# A nanobody interface on the Actinomycetes mini-circle protein

The nanobody covered a largely acidic surface of the Actinomycetes mini-circle protein, formed by helices and their adjoining loops.

Target sequence: MTAHDPRRFGPMTAPERETLDHWVDFYRQSLLLKIDGLGPDQLCRRSVPPSTMSPIGLVRHLTEVEAYWLREVLLDEEQPDLYCTVTSREGDFDDVDPATAGADVERYRAELVATRAAQASWTDLDGPVRGLRRGETVNLRWILSHLIEEYARHLGHLDLLREAIDGRTGY

Starting nanobody: QLQLVESGGGLVQAGGSLRLSCTASGSVKAMGWFRQGPGKEREFVAVIRWTSGSTYYVDSVKGRFTISRDNAKNTLYLQMNSLKSEDTAVYYCAAGYSYTQYRELYWGKGTRVTVSS

Structure prediction before any mutation:
Amino acid sequence: MTAHDPRRFGPMTAPERETLDHWVDFYRQSLLLKIDGLGPDQLCRRSVPPSTMSPIGLVRHLTEVEAYWLREVLLDEEQPDLYCTVTSREGDFDDVDPATAGADVERYRAELVATRAAQASWTDLDGPVRGLRRGETVNLRWILSHLIEEYARHLGHLDLLREAIDGRTGY
Amino acid sequence: QLQLVESGGGLVQAGGSLRLSCTASGSVKAMGWFRQGPGKEREFVAVIRWTSGSTYYVDSVKGRFTISRDNAKNTLYLQMNSLKSEDTAVYYCAAGYSYTQYRELYWGKGTRVTVSS
Repeated sequence: MTAHDPRRFGPMTAPERETLDHWVDFYRQSLLLKIDGLGPDQLCRRSVPPSTMSPIGLVRHLTEVEAYWLREVLLDEEQPDLYCTVTSREGDFDDVDPATAGADVERYRAELVATRAAQASWTDLDGPVRGLRRGETVNLRWILSHLIEEYARHLGHLDLLREAIDGRTGY
Repeated sequence: QLQLVESGGGLVQAGGSLRLSCTASGSVKAMGWFRQGPGKEREFVAVIRWTSGSTYYVDSVKGRFTISRDNAKNTLYLQMNSLKSEDTAVYYCAAGYSYTQYRELYWGKGTRVTVSS
């Protein structure tokens, strides 16, 4: 157990919205904890071949996941290309660079400021959100549940990547 | 579900011009053009974001091709000038419900452009 782990499991008896918000934030904190102490070269290391995933690739990917679901879909906001483009369709994973890895982490932190604000601005779990997913309506309950699934899956990937880099493990 | 119908292809001499059109059956966030030459993989040509009008082009067509849209007609255009034999391809209209999720594109059936010398 690290002395700087800010994560908490509570409350385990909260209403649904508070519970969903807690799990999303728990995983946001988990991402940052699981990359802590990796230098730029390690952040970019594709440590489980043949996968092109790296710790910073997952940070870049989840930055786009946050922006897509909580800004483009939730609020119908047009988003700029961040890492994936029409000519580099997996640029989040493919275009990692030690020289910019620190900036990628800071972009994730900055995106969380915006996506937490967007998330807090929307109270109704059941009604359709402002934007569409693949032309279909979606509600906030679905979005938060999917974010939990997206984070949980990729943090499992990150755990294996991190262990292969420096042997560090942990929940 | 989303249907895309291209038109405007044909035979044209090198140095000539051609205008392609594509009409979408419903709301889109982005539309663009891809092309596939003989024996080649499908390649990106140009894209326009529907609301903002922001555009992006592959380097090989910059200055010669212009992508545009007509929101009222829900129609995408590609103006192709100074055509070269290497532009010979089937041109595919593509559209998406996301500004950034390029893996989830819908495609038209294509329109053939042949540039003769």

All structures were computer models, and all outcomes were predicted from them rather than measured. Each round mutated the best design so far, called the reference, and was compared with it. Mutations always refer to the binder, and numbering is sequential along each chain, without an antibody scheme.

## The acidic stretch from target Glu72 to Asp81

In round 1, R49F/S98H probably left the binder holding the target less tightly in the model. Binder Arg49 had formed salt bridges with target Glu78 and Asp81 and hydrogen-bonded to the Gln79 backbone, while binder Ser98 hydrogen-bonded to target Glu72. The variant could not be placed reliably. Lost charge pairing was a plausible cause, although neither mutation was isolated.

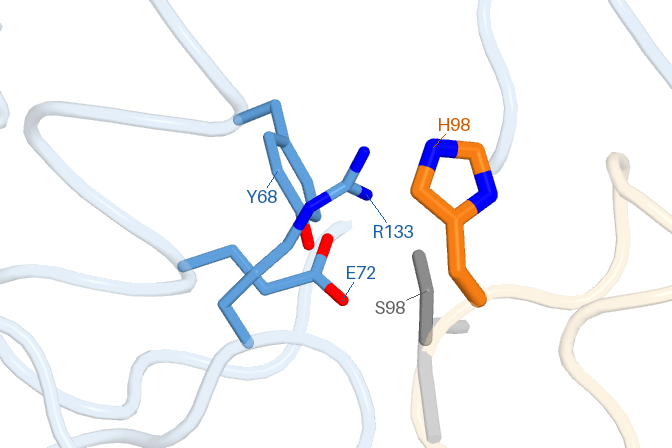
S98H beside target Tyr68, Glu72 and Arg133, with the old side chain gray, the new orange and the target residues blue. The close-ups each come from a single predicted structure, whose polar contacts are dashed; a bond that most other predictions lack is treated as absent in the text.

Owing to Y99K, the complex was predicted to weaken in round 2. Binder Tyr99 had rested against target Glu72 and Glu78, its backbone hydrogen-bonding to Glu72. Lysine yielded no dependable pose, suggesting that aromatic packing mattered more here than complementary charge.

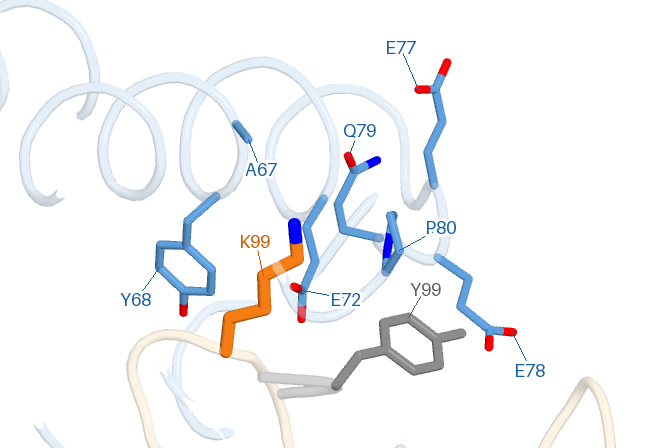
Y99K laid onto the earlier pose, near target Glu72, Glu78 and Gln79.

R49K/Y56R, in round 3, was expected to improve binding and replaced the starting design as the reference. Binder Lys49 kept the bonds to target Asp81 and Gln79 but merely packed against Glu78. Binder Arg56 exchanged tyrosine's contact with target Val86 for a hydrogen bond to Thr87. Binder Phe34 also reached target Val86, and binder Ser52 added a backbone hydrogen bond to target Glu78. Either mutation could have been responsible.

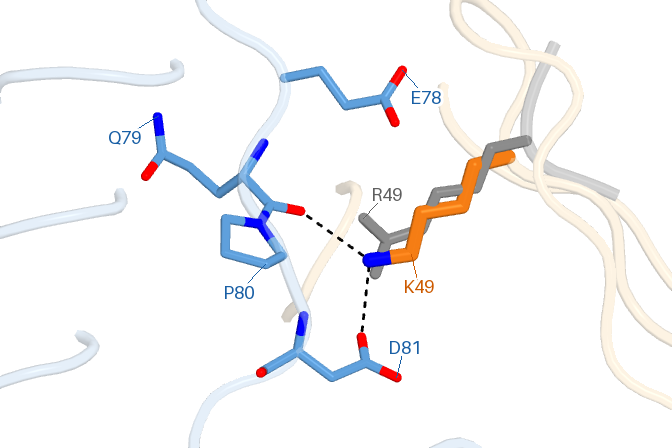
R49K beside target Glu78, Gln79 and Asp81.

## Target Arg134, Tyr68 and the Val86 loop

For Y97S/E104D, in round 4, the predicted effect on binding was neutral, and the reference stood. Binder Ser97 still touched target Arg134 but not Gly135, and binder Asp104 preserved the salt bridge to that arginine. New hydrogen bonds to target Glu72 and Glu78 may have offset binder Arg103's separation from target Glu90 and Asp92.

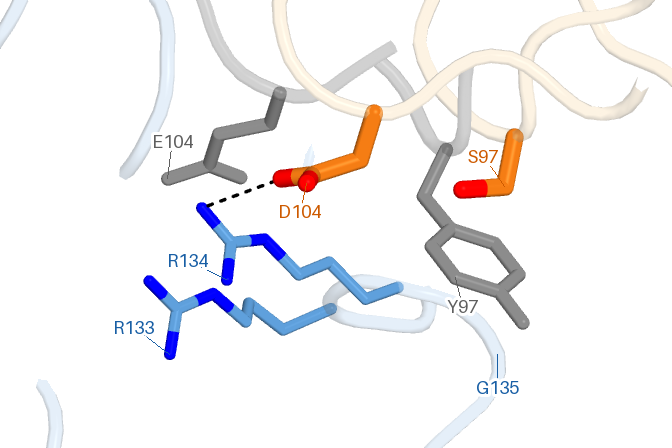
Y97S/E104D beside target Arg133, Arg134 and Gly135.

Round 5 set Y102V against the reference, and the variant was computed to bind more weakly. Binder Tyr102 had hydrogen-bonded to target Asp81 and lain across Cys84, Thr85, Val86 and Arg89. No convincing arrangement emerged with valine, perhaps because it lacked both the ring's reach and its hydroxyl.

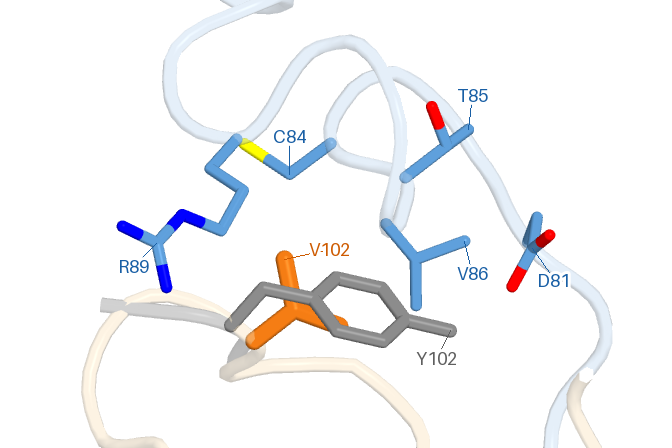
Y102V among target Asp81, Cys84, Thr85, Val86 and Arg89.

According to the modelling in round 6, Q101R appeared to boost binding, and it entered the reference. Binder Arg101 lay against target Tyr68, as glutamine had, so the contacts did not explain the gain. Positive charge may have suited the acidic surroundings.

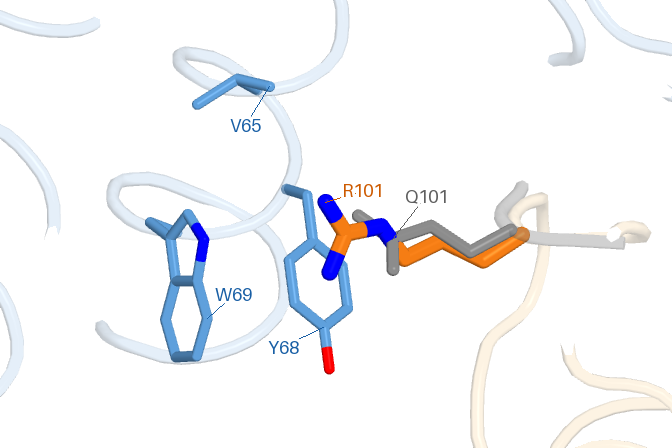
Q101R beside target Val65, Tyr68 and Trp69.

In round 7, T51S/T100V/Y102V probably loosened the modelled complex. Binder residue 51 still only grazed target Glu78, while binder Val100 extended threonine's packing from target Gln79 to Tyr68 and Leu82. However, binder Val102 reached neither target Asp81 nor Arg89, and binder Lys49 lost its salt bridge. Releasing target Asp81 may have outweighed the added packing.

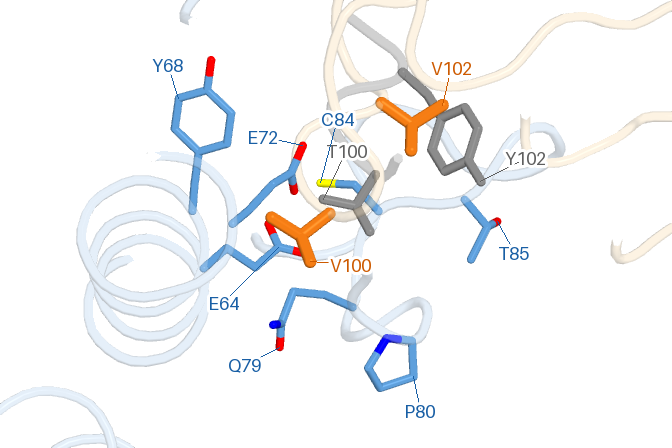
T100V/Y102V near target Tyr68, Gln79, Cys84 and Thr85.

With R56N/S98H/Y102H, in round 8, the predicted complex weakened greatly. Binder Arg56 had by now only brushed target Thr85 and Val86, whereas binder Ser98 engaged target Tyr68 and Glu72, and binder Tyr102 spanned the loop. The histidines may have fitted these sites poorly, but the variant's placement was too uncertain to tell.

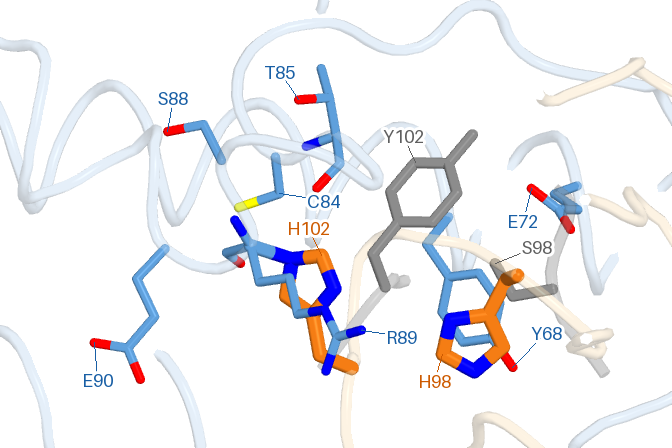
S98H/Y102H near target Tyr68, Glu72, Cys84 and Arg89.

Y97H, in round 9, was expected to leave binding about as it was and was not kept. Binder His97 reproduced tyrosine's packing against target Arg134 and Gly135, although binder Ser98 lost touch with target Tyr68. As in round 4, position 97 seemed tolerant of a smaller side chain.

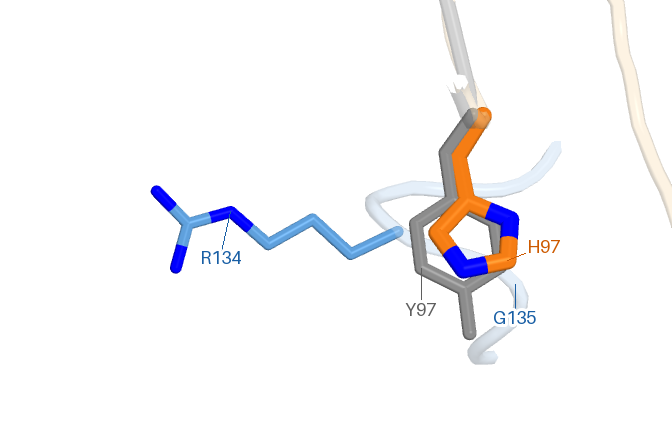
Y97H beside target Arg134 and Gly135.

For T51S/Y102V, in round 10, the computed effect on binding was unfavorable. Binder residue 51 remained marginal. Binder Val102 touched target Cys84, Thr85 and Arg89 but gave up Asp81 and Val86. New hydrogen bonds from binder Thr100 to target Glu72 apparently did not compensate.

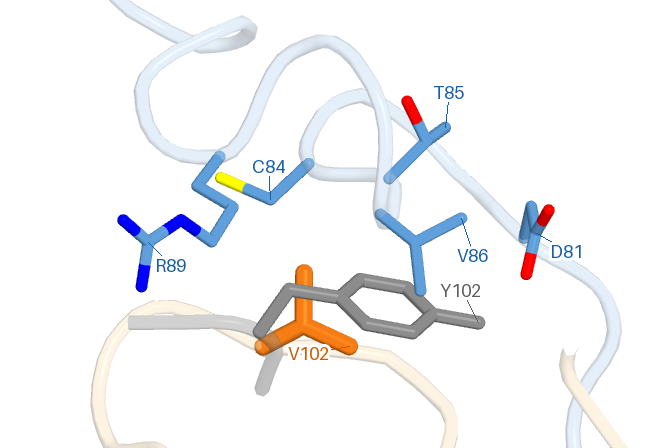
Y102V beside target Asp81, Cys84, Thr85, Val86 and Arg89.

## Target Glu90, Asp92 and other charged sites

Round 11 compared R56S/R101P/R103Y with the reference, and the variant was predicted to bind far more weakly. The binder shifted, and its Ser56 made no lasting contact. Binder residue 101 left target Tyr68 for Cys84, Thr85 and Val86. Binder residue 103 abandoned target Glu90 and the Asp92 salt bridge for Tyr68, Trp69 and Arg89, while binder Tyr102 lost target Asp81. Removing positive charges and constraining the loop with proline could both have contributed.

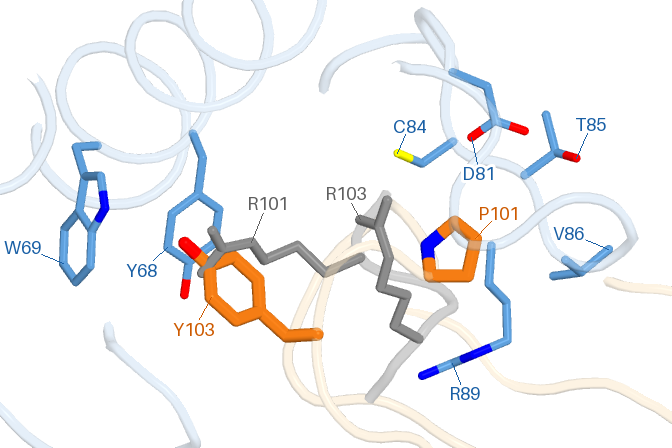
R101P/R103Y near target Tyr68, Trp69 and Val86, with the old binder laid onto the new pose.

Owing to Y99K/R103N, the modelled complex weakened sharply in round 12. The mutations removed the binder ring that lay against target Glu72 and Glu78, along with the arginine paired with target Asp92. No trustworthy pose resulted. Y99K had already been unfavorable alone, and the share due to R103N remained unknown.

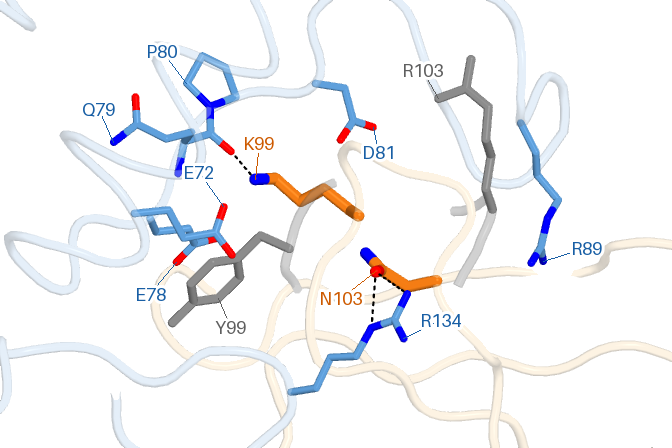
Y99K/R103N near target Glu72, Glu78 and Arg89.

In round 13, K49R/S98L/R103Y probably left the binder much less tightly bound, as computed. Its position on the target could not be settled. Binder Arg49 had fitted the starting complex, so suspicion fell more on binder Leu98, which lacked serine's hydroxyl for target Glu72, and binder Tyr103, which lacked a charge for target Asp92.

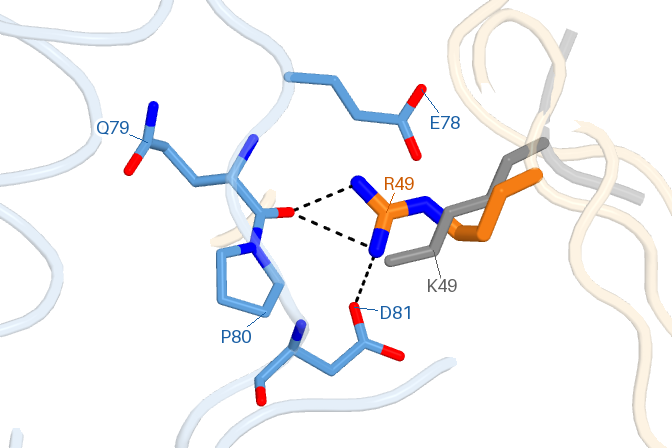
K49R beside target Glu78, Gln79 and Asp81.

With Y97E/Y102E/L105E, in round 14, the complex was predicted to weaken. In a shifted pose, binder Glu97 hydrogen-bonded to target Tyr68 and the Arg134 backbone, and binder Glu105 turned a glancing contact with target Arg89 into a salt bridge. Binder Glu102, however, lost tyrosine's loop contacts and approached target Glu150, where repulsion may have outweighed those gains.

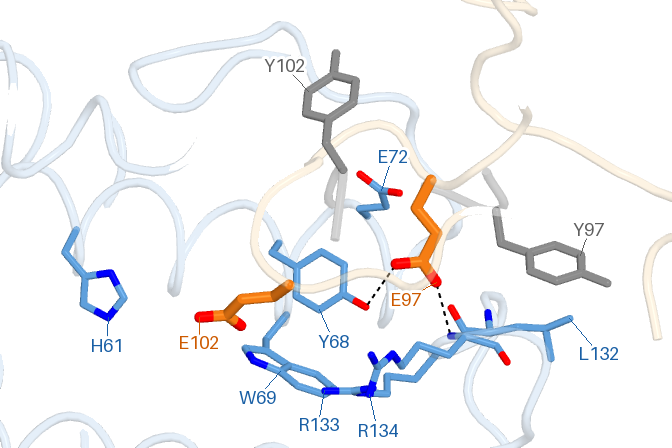
Y97E/Y102E near target His61, Tyr68 and Arg134, with the old binder laid onto the new pose.

## Between the target's Tyr68 helix and Val86 loop

A30Q/T100V/Y102V, in round 15, was expected to improve binding greatly and became the reference. Binder Gln30 reached target Val86, where alanine had made no steady contact. Binder Val100 added packing against target Ala67, Tyr68 and Leu82 and a backbone hydrogen bond to Glu72. Binder Val102 relinquished target Asp81 and Arg89 but bonded backbone to backbone with Cys84. Binder Arg101 gained contact with target Glu64 and Val65, while binder Ser98 lost its hydrogen bond.

The same valines had fared worse in round 7, with T51S and without A30Q. Their value therefore seemed to depend on context, possibly on binder Gln30 supporting the target loop beside the smaller residue 102.

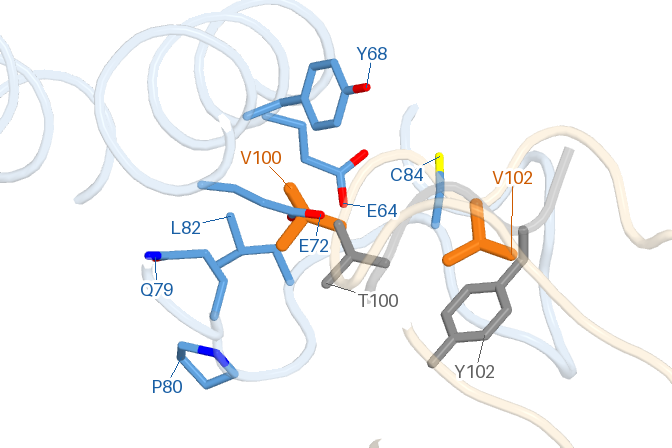
T100V/Y102V near target Glu64, Tyr68, Leu82 and Cys84.

For Q30V/V100T/R101Q, in round 16, the predicted effect on binding was unfavorable. Binder Val30 lost target Val86, and binder Thr100 gained a hydrogen bond to target Glu72 but packed only against Gln79. Binder Gln101 retained target Tyr68 while losing Glu64, Val65 and arginine's salt bridge with Glu150. The backbone bond from binder Val102 to target Cys84 also disappeared, suggesting that these positions worked together.

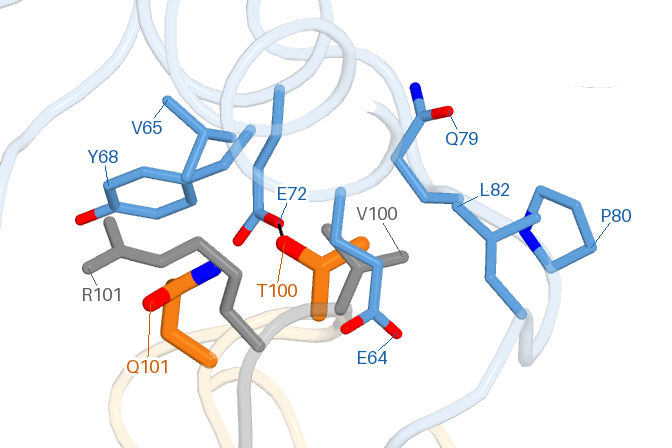
V100T/R101Q near target Glu64, Val65, Tyr68 and Gln79.

## The interface as a whole

The best design came from round 15. It carried A30Q/R49K/Y56R/T100V/Q101R/Y102V, had a confidently modelled interface and was predicted to bind far better than the start.

Final nanobody: QLQLVESGGGLVQAGGSLRLSCTASGSVKQMGWFRQGPGKEREFVAVIKWTSGSTRYVDSVKGRFTISRDNAKNTLYLQMNSLKSEDTAVYYCAAGYSYVRVRELYWGKGTRVTVSS

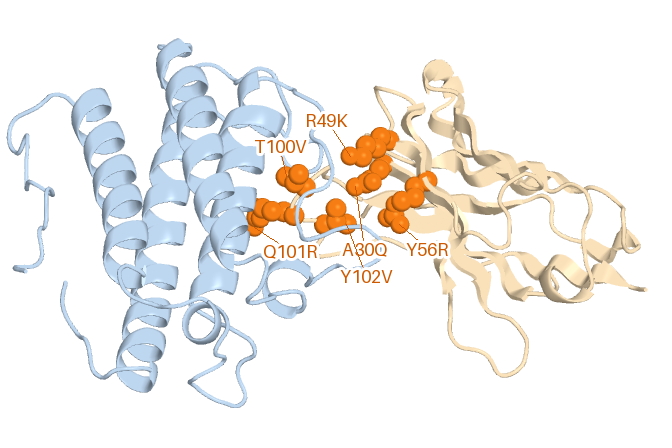
The whole final complex, with the target pale blue, the binder pale orange and the mutated side chains as orange spheres.

The predictions favored an interface carried by binder residues 98 to 103, with support from position 49. Positive side chains suited specific acids: binder Lys49, Arg101 and Arg103 paired with target Asp81, Glu150 and Asp92, respectively. The binder did best with a small serine at 98, an aromatic ring at 99 and, in the final combination, a compact hydrophobic valine at 100. Position 102 favored tyrosine unless valine came with both Gln30 and Val100. Binder Gln30, Phe44, Val47 and Leu105 completed the packing around target Val86, while binder position 97 tolerated change.

The predictions argued against lysine at binder position 99, despite the acidic surface, and against valine at 102 on its own. They also disfavored combinations that enlarged residue 98, removed Arg103, or placed phenylalanine at 49, proline at 101, or histidine or glutamate at 102, although none of these changes was tested alone.